# Side-chain changes in a minibinder against a Vibrio ATPase

The target is an ATPase from Vibrio, possibly a single domain of the full protein.

Target sequence: MGDSERKIFVLDTNILLHEPHAIFSFQEHDVVIPMTVLEELDRIKDSKRDVARDARVAIRALEDIFKDATPDQISEGISFNRDSQTTGSLSILADFELQETVKAFADKAGDNRILNAVIYLQNKRSPREVVLVTKDINMRLRAKGAGVRFVEDYRTDQLIDDVQYLTKALPNTTATFGNPLKM

Starting binder, 67 residues: MTARESLAFMQEQIDRLQRGLSSVAEYDAMEARIKREYAQAQPRLRSLFKRLAWYVRVKKYEFIDSQ

Modelled complex:
Amino acid sequence: MGDSERKIFVLDTNILLHEPHAIFSFQEHDVVIPMTVLEELDRIKDSKRDVARDARVAIRALEDIFKDATPDQISEGISFNRDSQTTGSLSILADFELQETVKAFADKAGDNRILNAVIYLQNKRSPREVVLVTKDINMRLRAKGAGVRFVEDYRTDQLIDDVQYLTKALPNTTATFGNPLKM
Amino acid sequence: MTARESLAFMQEQIDRLQRGLSSVAEYDAMEARIKREYAQAQPRLRSLFKRLAWYVRVKKYEFIDSQ
């Protein structure tokens, strides 16, 4: 009962760049950061891009959690221990565990490494739900084509737009949604 | 609840989050109210309520970090 209800969320880089504090928002669920995401944040933090500050905030949050962690704790997961609602764990997933799951033909492009991580966890941690969290529509489509069962788009700007769009789409009385739905 | 009522409620909470709240207790109260409204919402709106609860939590931890 409880194990099948606790999910595993795998975060794409773009989620952390948009919402650096998102790692804390998954309550009792576990959060996994693929190594390629950490590598990408590290490159972005030193760039002149507008999102470099968000990358630094995300990296600082990760460092605070892992500062005294052993390699085993990093891979197996450390409890957030942030408050009574945030009872899940955070871990980093390294690529070397993935090759047999996906067939090593996948190149080293960051998106492919993230997809490999999700597929690996999906198989290894069954029946727990593994959810890829990404803002990128191309990534969402590629994930579905590769057999990722659950993909979600947690974006504040998209939420705001969706609420406003659906409000304008209602007739003057009661209505059902007649417009494209996310997910 | 009607869909119009649910969407108006969500817009109100979004507006409050954009201005920012003053305490962790206020963020927690907002999440609790969102959970109550979720229970009464039409099923096809429940995804939006979950996304709003997620947004509240993101803003709560942003607030905590800024203290």
């Amino acid at each position: 009962m409880g194990d099948s209800e606790r999910k595993i969320f795998v975060l794409d880089t773009n989620i952390l760049l948009h919402e650096p504090h998102a790692i804390f928002s998954f309550q009792e669920h576990d959060v996994v950061i693929p190594m390629t995401v950490l590598e990408e944040l590290d490159r972005i933090k030193d760039s002149k891009r507008d999102v470099a500050r968000d990358a630094r905030v995300a990296i600082r949050a990760l460092e605070d959690i892992f500062k005294d962690a052993t390699p085993d704790q990093i891979s197996e997961g450390i409890s957030f221990n942030r408050d009574s609602q945030t009872t899940g764990s955070l871990s980093i997933l390294a690529d070397f565990e993935l090759q047999e799951t996906v067939k090593a033909f996948a190149d080293k492009a960051g998106d492919n490494r993230i997809l490999n991580a999700v597929i690996y966890l999906q198989n290894k941690r069954s029946p727990r739900e593994v959810v890829l969290v990404t803002k990128d529509i191309n990534m969402r489509l590629r994930a579905k084509g590769a057999g990722v069962r659950f993909v979600e788009d947690y974006r504040t700007d998209q939420l705001i737009d969706d609420v406003q769009y659906l409000t304008k789409a209602l007739p003057n009385t009661t209505a059902t949604f007649g417009n494209p739905l996310k997910m | 609840m009607t869909a119009r009522e649910s969407l108006a409620f969500m817009q109100e909470q979004i507006d409050r989050l954009q201005r920012g709240l003053s305490s962790v207790a206020e963020y927690d109260a907002m999440e609790a109210r969102i959970k109550r409204e979720y229970a009464q919402a039409q099923p096809r709106l429940r995804s939006l309520f979950k996304r709003l609860a997620w947004y509240v939590r993101v803003k709560k931890y942003e607030f905590i970090d800024s203290q």

The site includes a largely hydrophobic stretch of the target from Leu159 to Leu170, and a mixed polar and aromatic surface around Ala22, Phe26, Asp83 and Tyr154. Binder helix 1 lies against the hydrophobic stretch, while helix 3 spans both regions.

All structures and binding effects here are computed, and none has been measured. Each variant is built on the best design so far, the incumbent, and compared with it.

## 1. W54H

With W54H, predicted affinity falls. Binder Trp54, on helix 3, sits against target Glu19, Ala22, Ser25, Phe26 and Tyr154 and hydrogen-bonds to Ser25. The histidine variant cannot be placed reliably on the target. Its smaller, more polar ring probably fills this space poorly, and Trp54 stays.

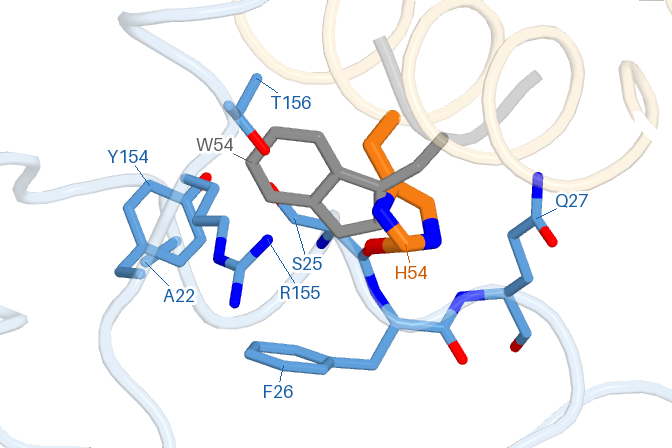
W54H near target Ala22, Ser25, Phe26 and Tyr154, with the old side chain in gray, the new one in orange and target residues in blue. In every panel, a dashed line is a polar contact in that particular model; the description keeps to bonds found in a majority of the models.

## 2. M10F

M10F decreases predicted affinity. Binder Met10, on helix 1, rests on target Val163, whereas phenylalanine leaves the binding mode uncertain. A rigid aromatic ring may be too bulky here, and the change is dropped.

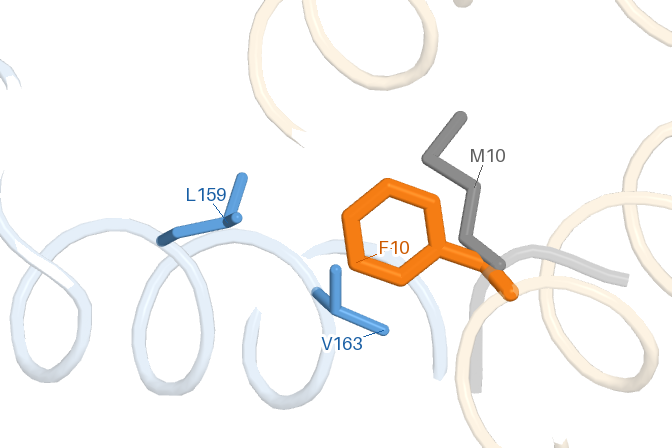
M10F beside target Leu159 and Val163.

## 3. K60N

After K60N, predicted affinity falls sharply. Binder Lys60, on helix 3, only grazes target Gln85, and the variant has no dependable bound structure. So light a contact does not explain so large a loss. Lys60 is retained.

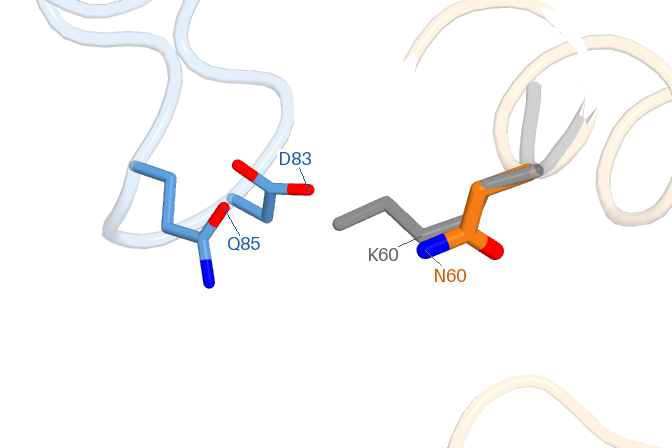
K60N, superimposed on the incumbent's pose, near target Asp83 and Gln85.

## 4. L45K

L45K brings a large decrease in predicted affinity. Binder Leu45, on helix 3, lies against target Phe177, and with lysine the complex is poorly defined. A charge is presumably costly where a hydrophobic side chain meets an aromatic ring. The incumbent stands.

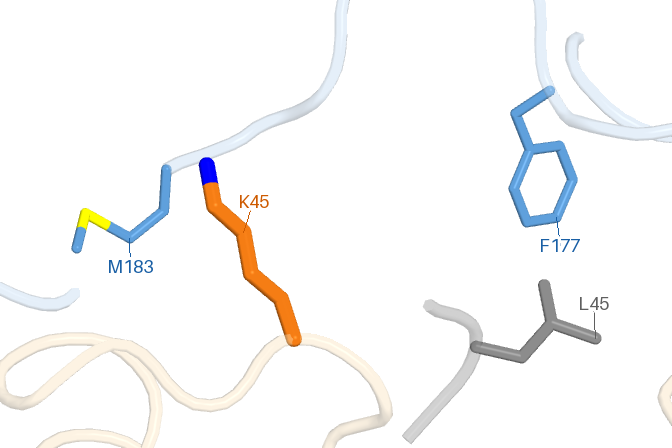
L45K, overlaid on the incumbent's pose, with target Phe177 and Met183.

## 5. E31Q+D65V

With E31Q+D65V, predicted affinity falls steeply. Binder Glu31, on helix 2, brushes target Gln27 and Gln85, while binder Asp65, on helix 3, hydrogen-bonds to target His21. The variant's placement is uncertain. Valine's side chain cannot make that hydrogen bond, but the effects of the two changes cannot be separated. Neither is kept.

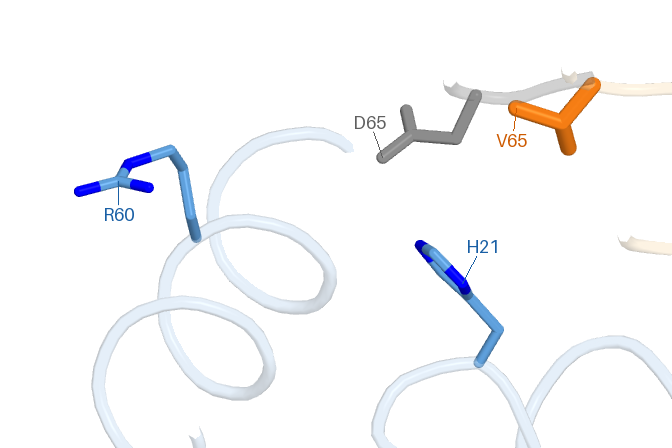
D65V with target His21 and Arg60.

## 6. Y38V+K50E

With Y38V+K50E, predicted affinity rises. Binder position 38, on helix 2, has no lasting target contact as tyrosine or valine. Binder Lys50, on helix 3, has none either, but Glu50 forms a salt bridge with target Lys7. Elsewhere, binder Arg4 gains a hydrogen bond to the backbone of target Leu170, and binder Val58 leaves target Glu19.

The new charge pair is a plausible cause, although this variant alone cannot divide the credit. Both changes enter the incumbent.

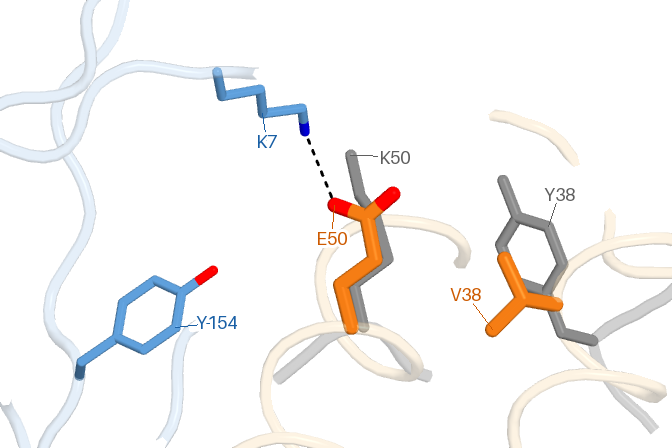
Y38V+K50E with target Lys7 and Tyr154.

## 7. L48Y

L48Y makes predicted affinity fall. Binder Leu48, on helix 3, contacts target Leu166, and tyrosine also reaches target Leu159 and Asp162. Binder Arg51 gains a hydrogen bond to the backbone of target Arg155, binder Trp54 trades target Glu19 for Phe9, and binder Arg4 loses its bond to target Leu170. The ring seems to win its extra contacts by shifting the rest of the interface. Leu48 stays.

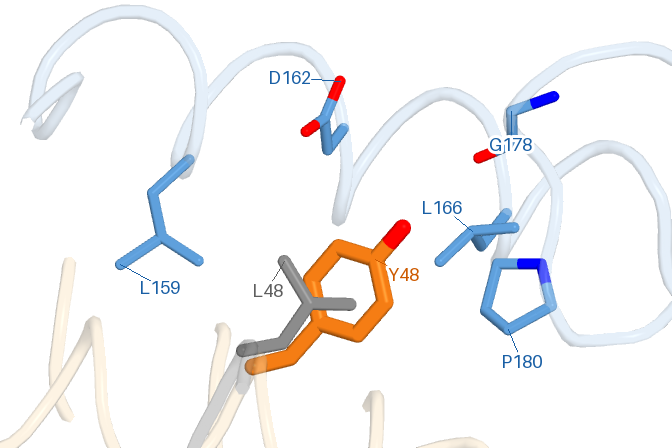
L48Y near target Leu159, Asp162 and Leu166.

## 8. Y55T

Y55T increases predicted affinity and is carried forward. Binder Tyr55, on helix 3, covers target Thr156 and Leu159, while threonine keeps just Thr156. Binder Lys35 gains a salt bridge with target Glu28, and the backbone of binder Ala53 a hydrogen bond to target Gln27, though binder Arg4 loses its bond to target Leu170. The smaller side chain may let helices 2 and 3 settle against the target loop bearing Gln27 and Glu28.

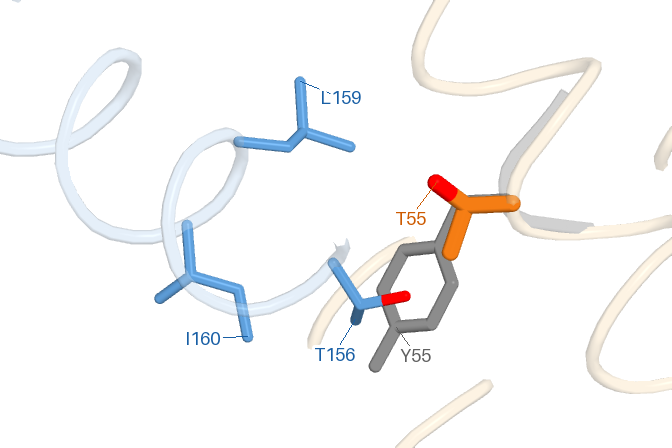
Y55T beside target Thr156, Leu159 and Ile160.

## 9. L48F

Under L48F, predicted affinity decreases greatly. In this incumbent, binder Leu48 skims target Leu159, Asp162 and Leu166, and phenylalanine presses against Asp162 and Leu166. Binder Arg57 gains hydrogen bonds to target Ser25 and Gln27, but binder Lys35, Arg51 and Ala53 lose their polar links to target Glu28, Asp153 and Gln27, respectively. As with tyrosine, aromatic bulk appears to disturb how the binder sits, and Leu48 remains.

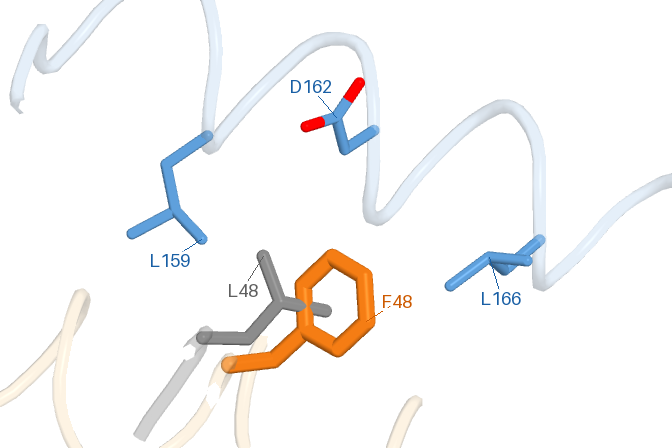
L48F with target Leu159, Asp162 and Leu166.

## 10. E50K

E50K restores the starting lysine, and predicted affinity falls far below the incumbent's. The salt bridge from binder Glu50 to target Lys7 is no longer possible, and no reliable bound arrangement emerges. Because binder Val38 is still present, this variant isolates position 50 and suggests that its charge matters. Glu50 stays.

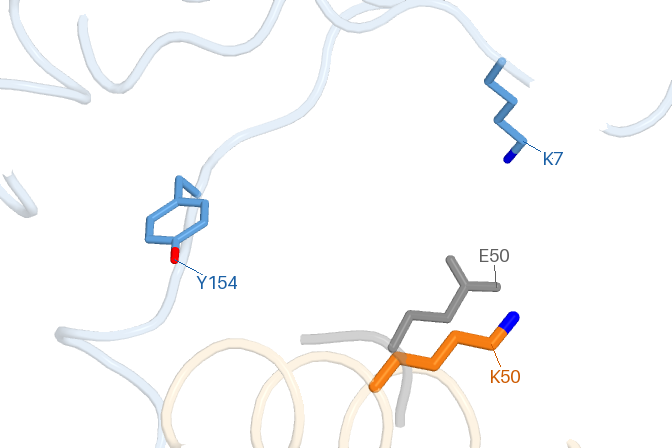
E50K near target Lys7 and Tyr154.

## 11. L7H

With L7H, predicted affinity decreases. Binder Leu7, on helix 1, nestles among target Val163, Leu166 and Leu170. Histidine keeps Val163 and reaches target Thr167 but loses both leucines, and binder Arg4 also comes off Leu170. A polar ring probably matches this hydrophobic patch less well, and the change is discarded.

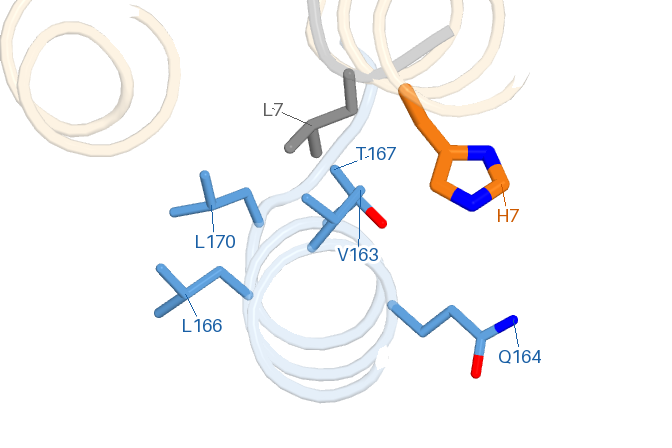
L7H among target Val163, Leu166, Thr167 and Leu170.

## 12. I14S+S47N

I14S+S47N produces a large fall in predicted affinity. Binder Ile14, on helix 1, lies on target Ile160 and Val163, and binder Ser47, on helix 3, hydrogen-bonds to target Glu152. The variant's contacts are too uncertain to describe. Lost hydrophobic packing, altered hydrogen-bond geometry or both could be responsible. Neither change is adopted.

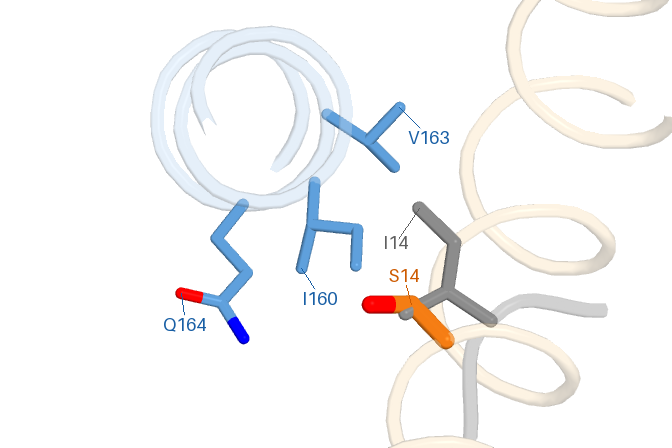
I14S beside target Ile160, Val163 and Gln164.

## 13. Q11E

Q11E decreases predicted affinity sharply. Binder Gln11, on helix 1, lightly touches target Val163 and Gln164, and glutamate sits more firmly on Val163. Binder Arg57 gains a hydrogen bond to the backbone of target Ser25, but binder Lys35, Ala53 and Trp54 lose their respective links to target Glu28, Gln27 and Ile15. A charge against a hydrophobic surface may unsettle the wider interface. Gln11 is kept.

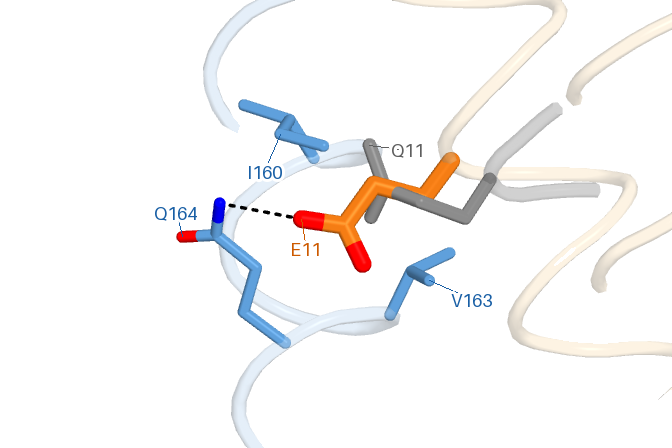
Q11E near target Ile160, Val163 and Gln164.

## 14. E50Q

After E50Q, predicted affinity falls a long way. Binder Glu50's salt bridge with target Lys7 gives way to a marginal contact. Binder Glu31 gains a hydrogen bond to target Gln27 as binder Ala53 loses its own, and binder Trp54 parts from target Ile15 and Glu19. Glutamine has nearly the shape of glutamate, so this result, together with E50K, points to the negative charge as the useful feature. Glu50 remains.

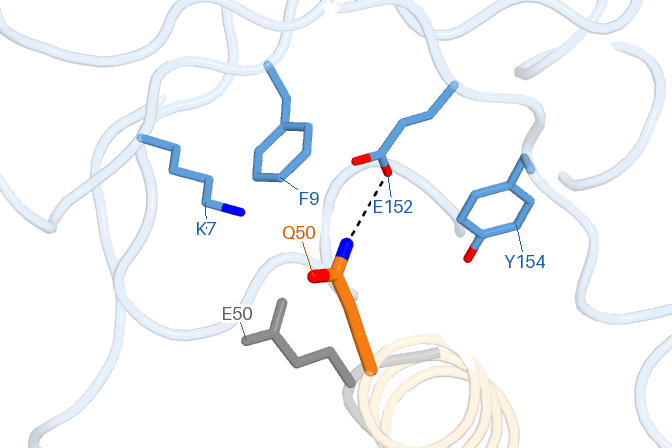
E50Q with target Lys7, Phe9, Glu152 and Tyr154.

## 15. R51S

R51S causes a steep decrease in predicted affinity. Binder Arg51, on helix 3, lies along target Tyr154 and Leu159, hydrogen-bonds to the backbone of Asp153 and forms a salt bridge with Asp162. Serine scarcely reaches target Arg155, Thr156 and Leu159. Binder Ala53 and Trp54 also lose contacts, although binder Arg57 picks up target Phe24. Arginine's length and charge probably both count, and it stays.

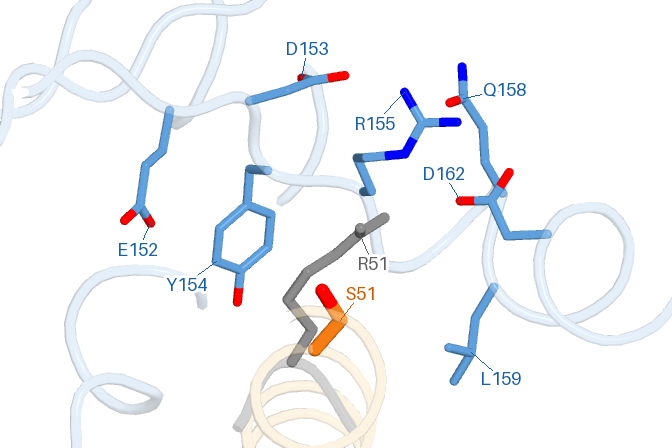
R51S among target Asp153, Tyr154, Leu159 and Asp162.

## 16. M10I

With M10I, predicted affinity rises, and the variant becomes the incumbent. Binder Ile10 rests on target Val163, as methionine does. Binder Leu7 adds target Thr167, binder Arg57 gains hydrogen bonds to target Thr86 and the backbone of Gln85, and binder Ile14 leaves Val163. Taken with M10F, this suggests that a compact, branched aliphatic side chain seats helix 1 better than a flexible or aromatic one.

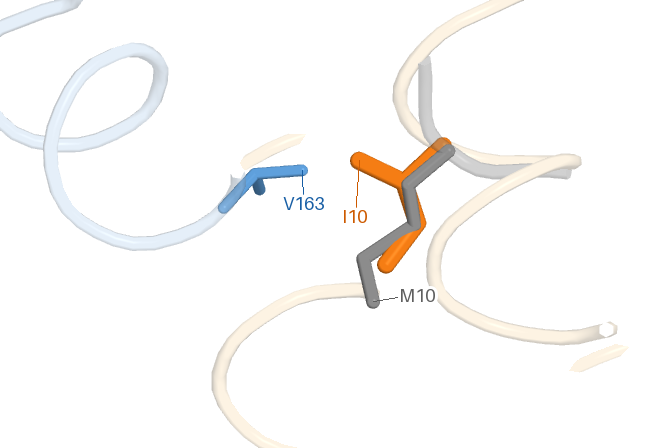
M10I beside target Val163.

## 17. D65Q

D65Q greatly decreases predicted affinity. Binder Asp65 hydrogen-bonds to target His21 and forms a salt bridge with target Arg82, whereas glutamine merely rests on His21. Binder Lys35, Arg51 and Ala53 lose their respective links to target Glu28, Glu152 and Gln27, while binder Arg57 gains a bond to the backbone of target Ser25. The carboxylate likely anchors this end of helix 3, which also fits E31Q+D65V. Asp65 is retained.

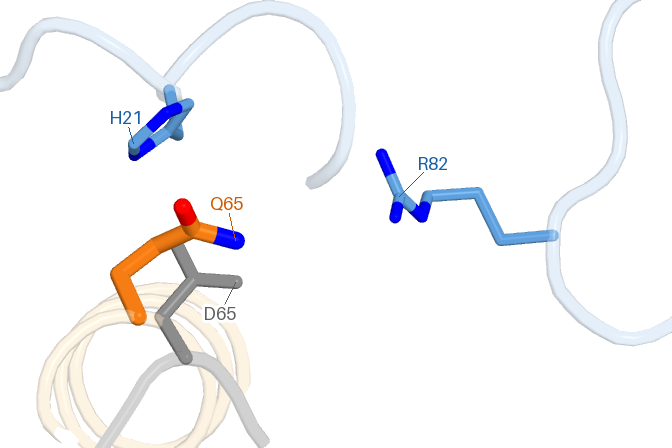
D65Q with target His21 and Arg82.

## The resulting design

The best design is variant 16, which carries M10I+Y38V+K50E+Y55T. Its predicted affinity is far above that of the starting binder, and its interface is modelled with confidence.

Final sequence: MTARESLAFIQEQIDRLQRGLSSVAEYDAMEARIKREVAQAQPRLRSLFERLAWTVRVKKYEFIDSQ

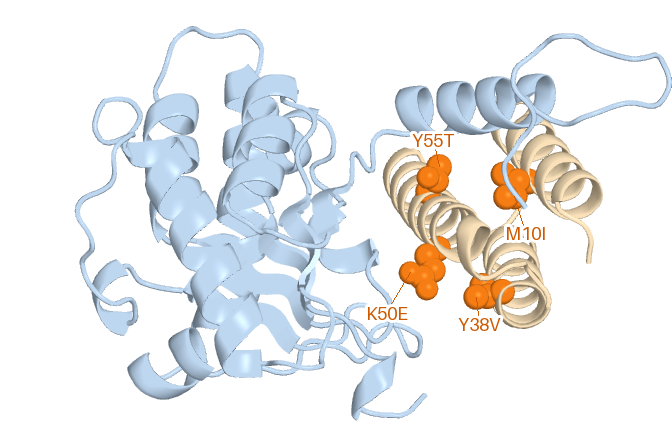
The whole final complex, with the target in pale blue, the binder in pale orange and side chains that differ from the start as orange spheres.

## What the target wants from a binder

On binder helix 1, the predictions favor aliphatic side chains: Leu7, Ile10 and Ile14 cover the target's hydrophobic stretch from Leu159 to Leu170. On helix 3, they favor a large aromatic at 54, against target Ala22, Phe26 and Tyr154, next to a small threonine at 55, with leucines at 45 and 48.

Around this core, they favor complementary charges. Binder Glu50 pairs with target Lys7, binder Arg51 with target Glu152 and Asp162, and binder Asp65 with target Arg82. Binder Lys60 is also preferred, and pairs with target Asp83 in the final model. Binder Lys35, Arg57 and Tyr61 add polar contacts, though no variant tests them directly.

The predictions disfavor aromatic bulk at binder positions 10 and 48, histidine at 7 or 54, glutamate at 11, lysine at 45, and loss of the charge at 50, 51, 60 or 65. Extra local contact is an unreliable guide: predicted affinity falls when position 48 touches more of the target and rises when position 55 touches less, so each change needs to be judged across the whole interface.